Side-chain chemistry of a minibinder against Spt5

An exposed β-strand flanked by helices poses a mixed chemical problem: a partner must satisfy its backbone hydrogen bonds, cover the nonpolar side chains beside it and accommodate the surrounding charges. The target here is such a site on transcription elongation factor Spt5 from Thermoprotei, possibly a single domain of the protein, and the partner is a 72-residue minibinder. All structures and binding effects described, however plausible, are computed predictions and not measurements.

Target sequence: MITHDELKRNEEKKRPRRLMSRFYAVRTTAGQEMNVAMLIYNRVRAAKLDVKAIIVPPNAKGYVILEAPGPNVVYNAIQELKHVKGLVPGVFSDDDIKRALIPKSPLIGLKEGDIVEIIAGPFRGMKAKIIRVDVAKNEAVLNILESSYPLQIMVSGDYVKPVRKQQTQGGT

Starting binder sequence: PEEIIATETDDELRLQIDSPDGSLLMLFNPSTPPEDAIERFLEFGALFAGVEIDEDDTLEEILEKFRRKAAE

Computed backbone of the complex, before any changes:
Amino acid sequence: MITHDELKRNEEKKRPRRLMSRFYAVRTTAGQEMNVAMLIYNRVRAAKLDVKAIIVPPNAKGYVILEAPGPNVVYNAIQELKHVKGLVPGVFSDDDIKRALIPKSPLIGLKEGDIVEIIAGPFRGMKAKIIRVDVAKNEAVLNILESSYPLQIMVSGDYVKPVRKQQTQGGT
Amino acid sequence: PEEIIATETDDELRLQIDSPDGSLLMLFNPSTPPEDAIERFLEFGALFAGVEIDEDDTLEEILEKFRRKAAE
């Protein structure tokens, strides 16, 4: 627990809270982000590397973020670790950080007429056609395809996922 | 709703926010003073949780904002 007084005392000190620092993305095997973060942390601690923070963002697939003064520190932190695929070229911008941290609605990219599967609630497992999408409210109105008559429901966007559609032809 | 969970051990300061949409986890260099790590974590956590933090907010005010957001 952090006390109110402790934070106020630190705010009165006249020094920069943060030196110039940069963010780097490290590619990982998808699903191994936490494991890689822990491996990096152990090396940073053991070798006393100048990595300020390791960030595992929500919904990140295949990467973690390191705060460090430069790419050489990142290379030292990640060399020869399992499940590390490499350093992403370039510095992670403030916009990149925001995109990594701010949750995305699953409804982005879905439109009227798309087929989705319901993955939660009493209609779990059923397929439905999108009638209307409100990305801002994260809500969708669905027409249940497996009903013998028109049945419309409104669900959270978190309760649906796209059914595969013909946007790629697979291996030709 | 979103929940803020902070865990501190002898060897690491591990800060985490859990939600139905996922978790934000941060691990800080052991040389980082705990108060600096917590301030940094709250900056990132606010982006994740959709909480607006003012420069003049105290820790108590920030935590109340997180609690209010979680109650929505």
């Amino acid at each position: 627990m952090i006390t109110h007084d402790e934070l106020k005392r630190n705010e009165e000190k006249k020094r920069p809270r943060r030196l110039m620092s940069r963010f780097y993305a490290v590619r990982t095997t998808a699903g191994q982000e936490m494991n890689v973060a822990m491996l990096i942390y152990n090396r940073v601690r053991a070798a006393k590397l100048d990595v300020k923070a390791i960030i595992v963002p929500p919904n990140a697939k295949g990467y973690v973020i390191l705060e460090a003064p430069g790419p050489n520190v990142v290379y030292n932190a990640i060399q020869e670790l399992k499940h590390v695929k490499g350093l992403v070229p370039g510095v992670f911008s403030d916009d990149d950080i925001k995109r990594a941290l701010i949750p995305k609605s699953p409804l982005i990219g879905l439109k009227e007429g798309d087929i989705v599967e319901i993955i939660a609630g009493p209609f779990r497992g059923m397929k439905a056609k999108i009638i209307r999408v409100d990305v801002a409210k994260n809500e969708a109105v669905l027409n249940i395809l497996e009903s013998s008559y028109p049945l419309q429901i409104m669900v959270s966007g978190d309760y649906v996922k796209p059914v595969r559609k013909q946007q790629t032809q697979g291996g030709t | 709703p979103e929940e803020i969970i902070a865990t501190e051990t002898d060897d690491e300061l591990r800060l985490q926010i859990d939600s139905p949409d996922g978790s934000l986890l941060m691990l800080f260099n052991p040389s980082t003073p705990p108060e600096d790590a917590i301030e940094r974590f709250l900056e990132f956590g606010a982006l994740f949780a959709g909480v607006e933090i003012d420069e003049d907010d105290t820790l108590e005010e920030i935590l109340e904002k997180f609690r209010r957001k979680a109650a929505e």

Initially, binder Leu25, Leu27 and Asn29 pair through their backbones with target Val56, Ile54 and Lys52. The binder's first helix presents Phe44, Leu47 and Phe48 to a largely nonpolar surface, while its Asp11 and Arg40 form salt bridges with target Arg45 and Glu67. Each design is compared with the parent, the best design up to that point. All mutations are in the binder.

1. Phe28→Ala is predicted to be severely damaging. In the parent, this ring projects from the pairing strand onto target Ala53; without it, the binder cannot be placed reliably. A methyl group probably leaves too much empty space against so small a partner, and may also weaken the binder's own core.

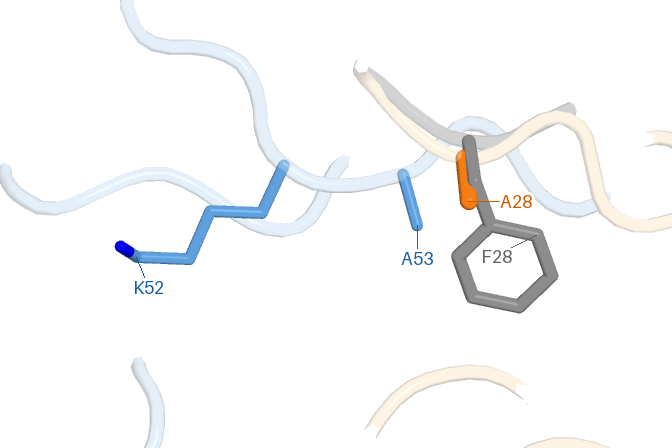
Phe28→Ala beside target Lys52 and Ala53, with the old side chain gray, the new one orange and target residues blue. Here and below, any dashes link polar atoms that lie close in one sampled model; the text follows the consensus of the predictions, so the two can differ.

2. Leu24→Met with Phe44→Trp comes out behind in the prediction. Met24, on the strand, still meets target Pro58. Trp44 keeps the phenylalanine's contacts with target Phe23, Ile55, Ile97 and Leu101 and adds Lys98, but binder Leu47 loses target Leu101 and binder Pro30 loses target Tyr41. The larger ring may crowd the interface, although either mutation could be responsible.

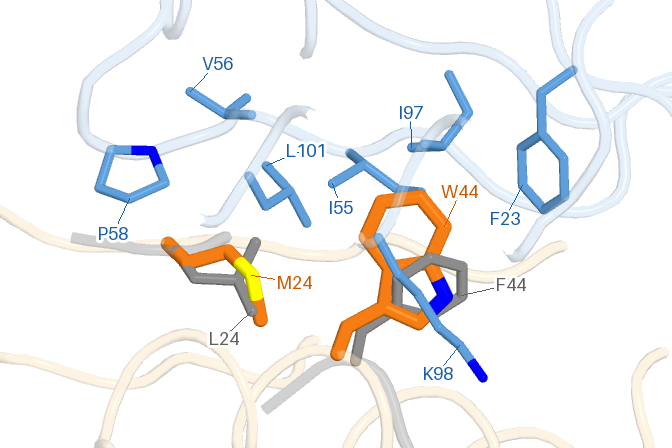
Phe44→Trp and Leu24→Met with target Phe23, Ile55, Pro58, Ile97, Lys98 and Leu101.

3. With Pro30→Leu and Phe48→Gly, predicted affinity decreases sharply. The parent's loop proline rests against target Tyr41 and Arg45, and its Phe48 covers target Pro58; the variant has no dependable binding arrangement. Loosening the loop and removing a nonpolar side chain from the helix are both plausible causes.

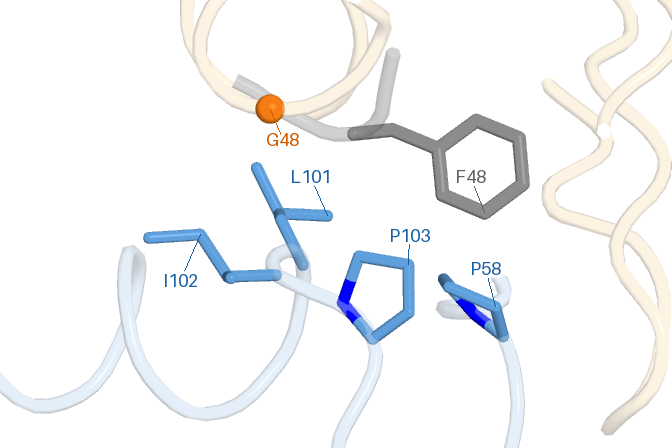
Phe48→Gly, laid onto the parent's pose, near target Pro58, Leu101, Ile102 and Pro103.

4. Pro30→Ile alone is predicted to be very harmful. Isoleucine is nonpolar enough to replace proline against target Tyr41 and Arg45, yet the placement of the binder again becomes uncertain. This suggests that proline's compact shape, or its restraint of the backbone just after the pairing strand, matters more than hydrophobicity.

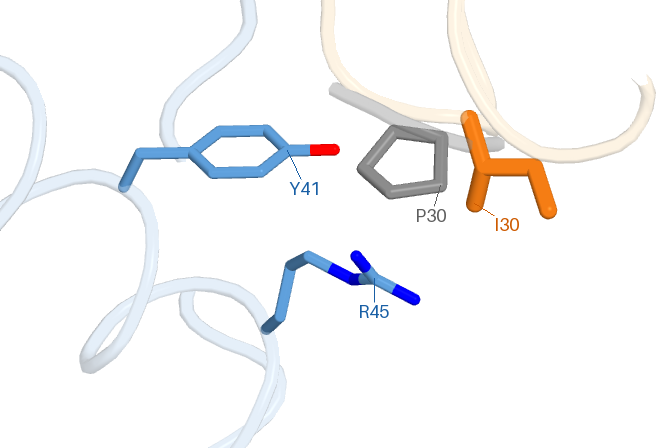
Pro30→Ile beside target Tyr41 and Arg45.

5. Predicted affinity decreases with Phe44→His. The mutation puts a smaller, polar ring where phenylalanine lies among target Phe23, Ile55, Ile97 and Leu101, and no trustworthy complex emerges. Burying imidazole nitrogens among side chains that cannot hydrogen-bond to them is probably costly.

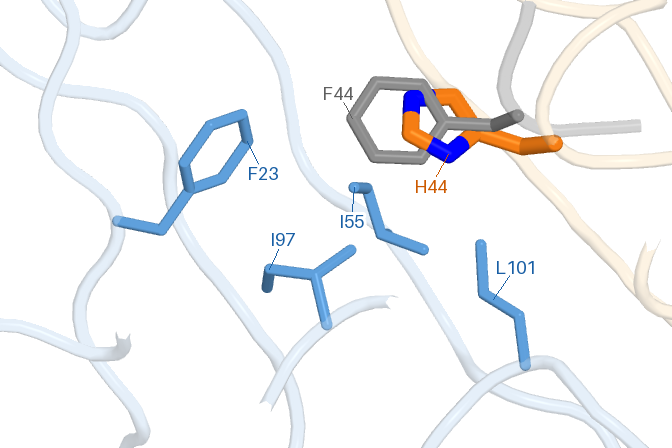
Phe44→His among target Phe23, Ile55, Ile97 and Leu101.

6. Asp21→Asn with Phe44→Met is predicted to be tolerated, with essentially no net change. Loop residue 21, formerly just grazing target Asn59 and Pro103, now lies against Pro103 and hydrogen-bonds to target Asp158. Met44 retains target Phe23 and Leu101 but loses Ile55 and Ile97. Methionine may be an adequate nonpolar substitute, or the asparagine may offset a loss. The parent stays unchanged.

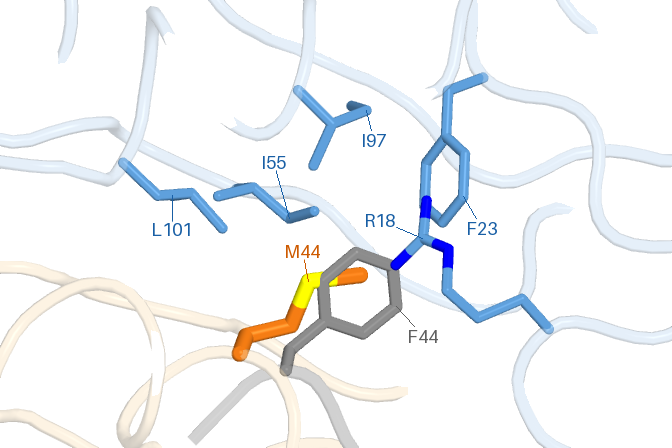
Phe44→Met with target Arg18, Phe23, Ile55, Ile97 and Leu101.

7. Asp21→Asn with Phe48→Leu comes out ahead in the prediction, and both mutations enter the parent. Asn21 only brushes target Pro58, Asn59 and Pro103 here, while Leu48 takes over the contact with Pro58. Along the helix, binder Arg40 gains a salt bridge with target Asp94, and binder Glu43 reaches target Lys98, though it also nears the like charge of Asp94. The smaller leucine may let the helix settle differently, but this design cannot apportion the credit.

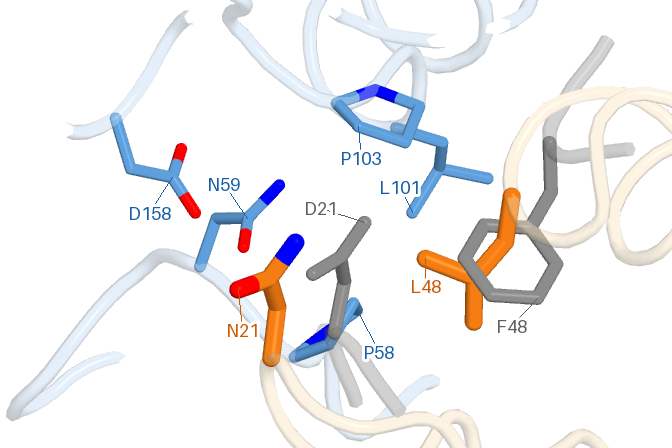
Phe48→Leu and Asp21→Asn with target Pro58, Asn59, Leu101, Pro103 and Asp158.

8. Leu42→Ile is predicted to be harmful. Neither residue makes lasting contact with the target from this helical position. Elsewhere, the backbone hydrogen bond to target Tyr41 passes from binder Asp11 to Phe28, which does not obviously explain the loss. A β-branched side chain may simply suit the helix less well.

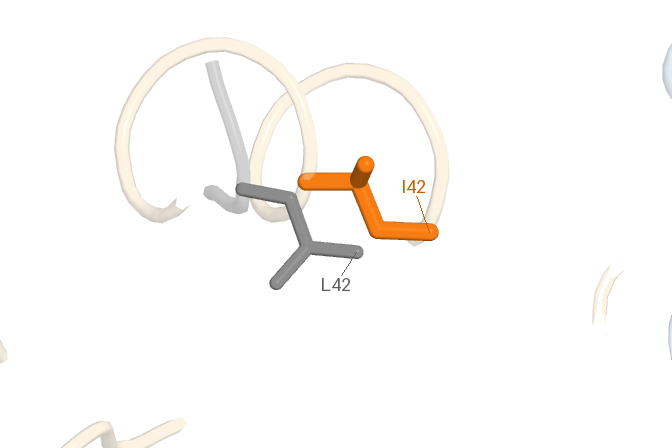
Leu42→Ile, with no target residue close enough to be drawn.

9. Arg40→His comes out behind its parent in the prediction. From the helix, arginine forms salt bridges with target Glu67 and Asp94 and a hydrogen bond with Ser21. Histidine touches and hydrogen-bonds to Glu67 alone, and the binder shifts on the target. A short, mostly neutral side chain apparently cannot span the two carboxylates, and contacts gained elsewhere do not compensate.

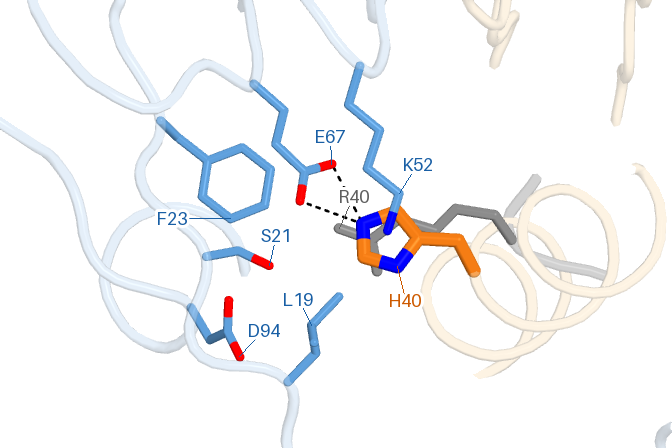
Arg40→His with target Ser21, Phe23, Lys52, Glu67 and Asp94.

10. Ala46→Gly is predicted to be advantageous and is carried forward. This helical position has no persistent target contact before or after. Binder Leu27 gains contact with target Ile54, and the hydrogen bond to target Tyr41 moves from binder Asp11 to Phe28. The same changes accompanied the loss in design 8, however, so they do not explain the gain, which is unexpected given that glycine usually weakens helices.

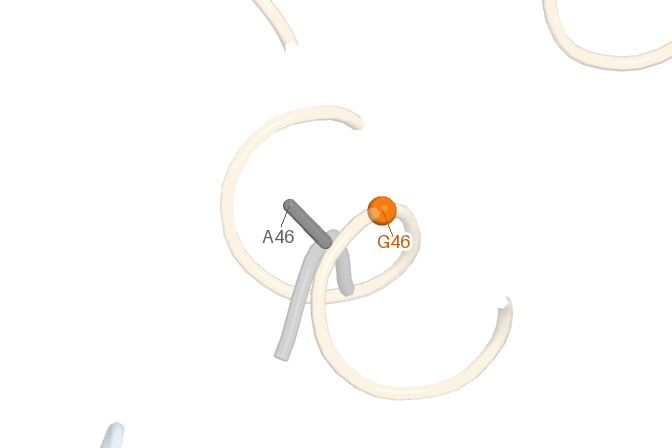
Ala46→Gly, with no target residue near enough to be shown.

11. For Met26→Val with Asp56→Leu, predicted affinity decreases greatly. Val26 still touches target Ile55 from the pairing strand, and Leu56, in a previously unengaged loop, reaches target Lys8. However, binder Leu27 loses target Met38 and Ile54, and binder Phe28 loses its hydrogen bond to target Tyr41. The short, branched valine may disturb the seating of the strand, but the loop mutation could equally contribute.

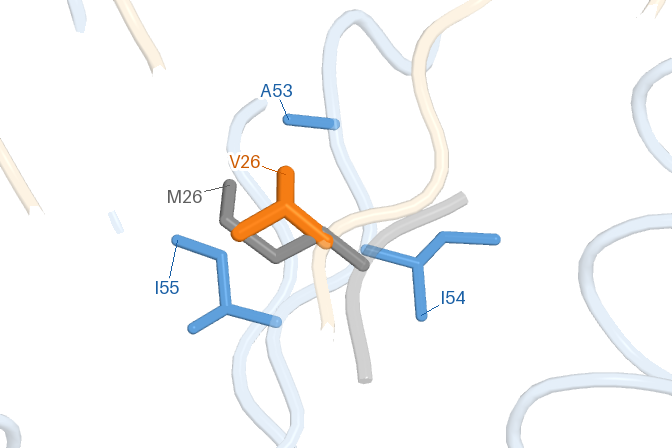
Met26→Val beside target Ala53, Ile54 and Ile55.

12. Ser23→Leu is predicted to be harmless but brings no clear benefit, and it is not retained. At the start of the pairing strand, serine skims target Val56, Pro57 and Pro58; leucine adds only a glancing contact with Met34. The position seems too peripheral to bury a larger side chain. A new salt bridge between binder Glu12 and target Arg45 also leaves the outcome unmoved.

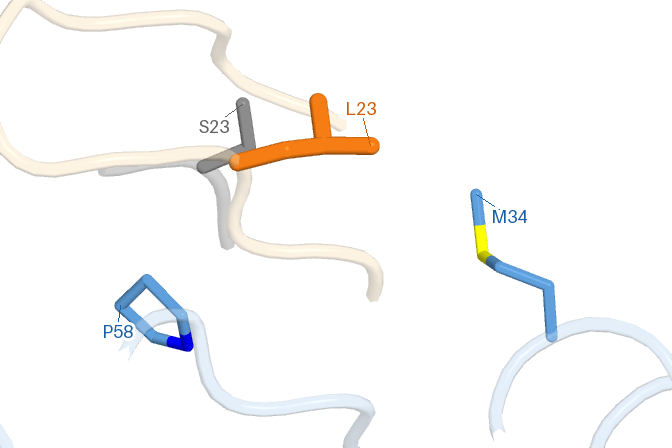
Ser23→Leu near target Met34 and Pro58.

13. The reversion Leu48→Phe is predicted to be damaging. Both side chains meet target Pro58, and binder Leu24 even gains contact with target Leu101, so the contacts offer no clear cause. The isolated mutation nevertheless shows that leucine is preferred in this parent, and suggests that it contributed to the gain in design 7.

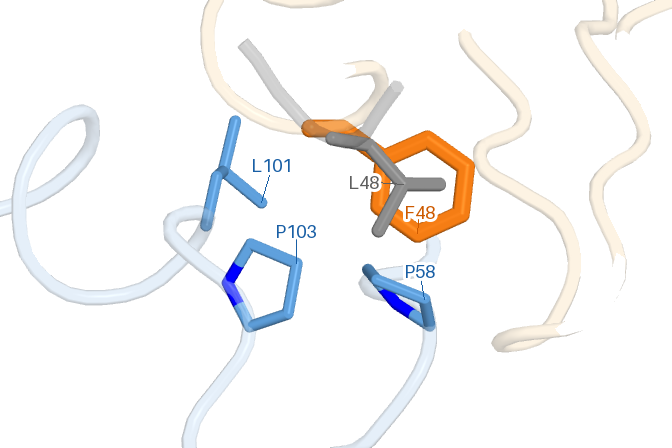
Leu48→Phe with target Pro58, Leu101 and Pro103.

14. With Glu2→Met, predicted affinity increases markedly, and the variant becomes the parent. Neither residue engages the target steadily from the binder's first strand. Binder Glu12 gains a salt bridge with target Arg45, but that bridge brought no evident advantage in design 12. The effect may act through the binder's own fold or charge; the contacts leave it unexplained.

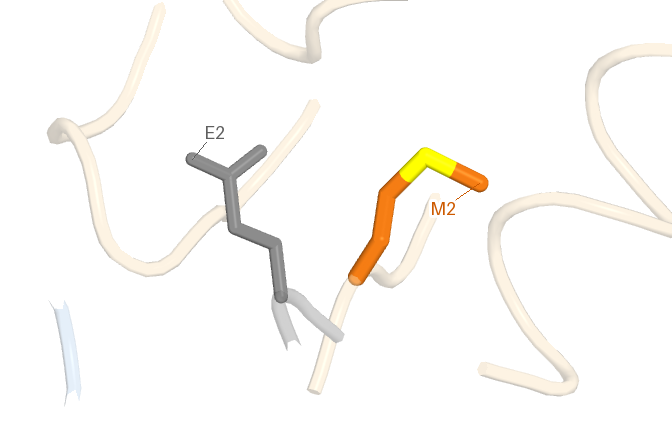
Glu2→Met, with the old binder laid onto the new pose and no target residue close enough to be drawn.

15. Leu48→Phe with Leu63→Met comes out behind in the prediction. Phe48 again meets target Pro58, while position 63, in the second helix, remains away from the target. Binder Asp11 loses its salt bridge with target Arg45. The result agrees with design 13, although Met63 may share the cost.

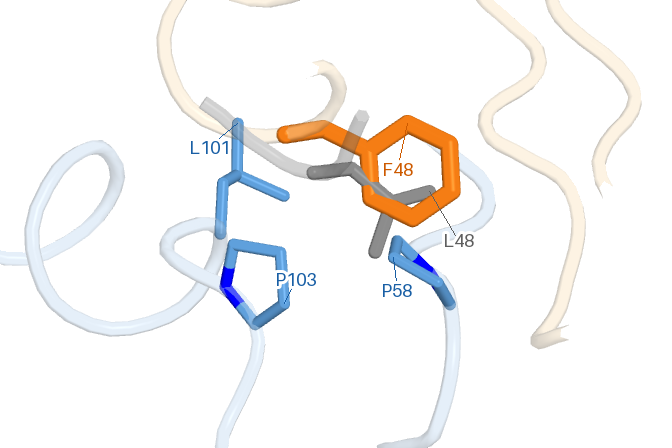
Leu48→Phe beside target Pro58, Leu101 and Pro103.

The best binder overall is design 14, which carries Glu2→Met, Asp21→Asn, Ala46→Gly and Phe48→Leu. It comes out far ahead of the starting binder in the prediction, with a confidently modelled interface.

Final binder sequence: PMEIIATETDDELRLQIDSPNGSLLMLFNPSTPPEDAIERFLEFGGLLAGVEIDEDDTLEEILEKFRRKAAE

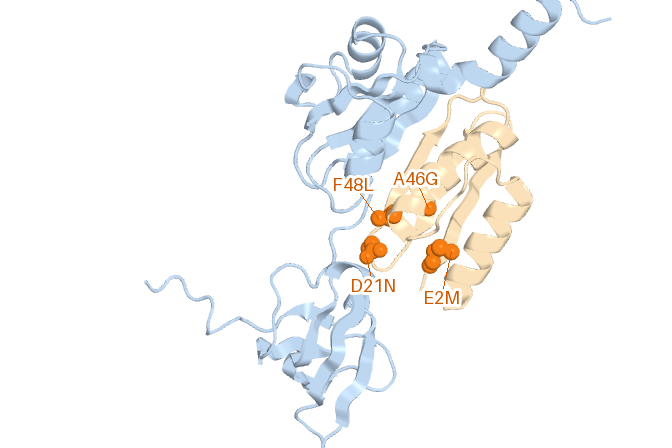
The final complex, with the target pale blue, the binder pale orange and the side chains that differ from the start as orange spheres.

The predictions favor a binder whose strand pairs with target Lys52, Ile54 and Val56, with nonpolar Leu25 and Leu27 covering the target helix from Met34 to Tyr41. They favor a large side chain, Phe28, over target Ala53, and proline at binder position 30 against target Arg45, a residue also paired with binder Asp11 and Glu12. On the binder's helix, position 40 calls for a long cation between target Glu67 and Asp94. Position 44 suits phenylalanine, or possibly methionine, against target Phe23 and Leu101, and position 48 suits leucine over target Pro58. Met2 and Gly46 are predicted to be helpful for reasons that the interface does not reveal, whereas Asn21 is never tested alone.

The predictions argue against truncating Phe28, replacing Pro30, placing histidine at 40 or 44, isoleucine at 42 or phenylalanine at 48. Trp44, Val26 and Gly48 are suspect, but appear only alongside other mutations.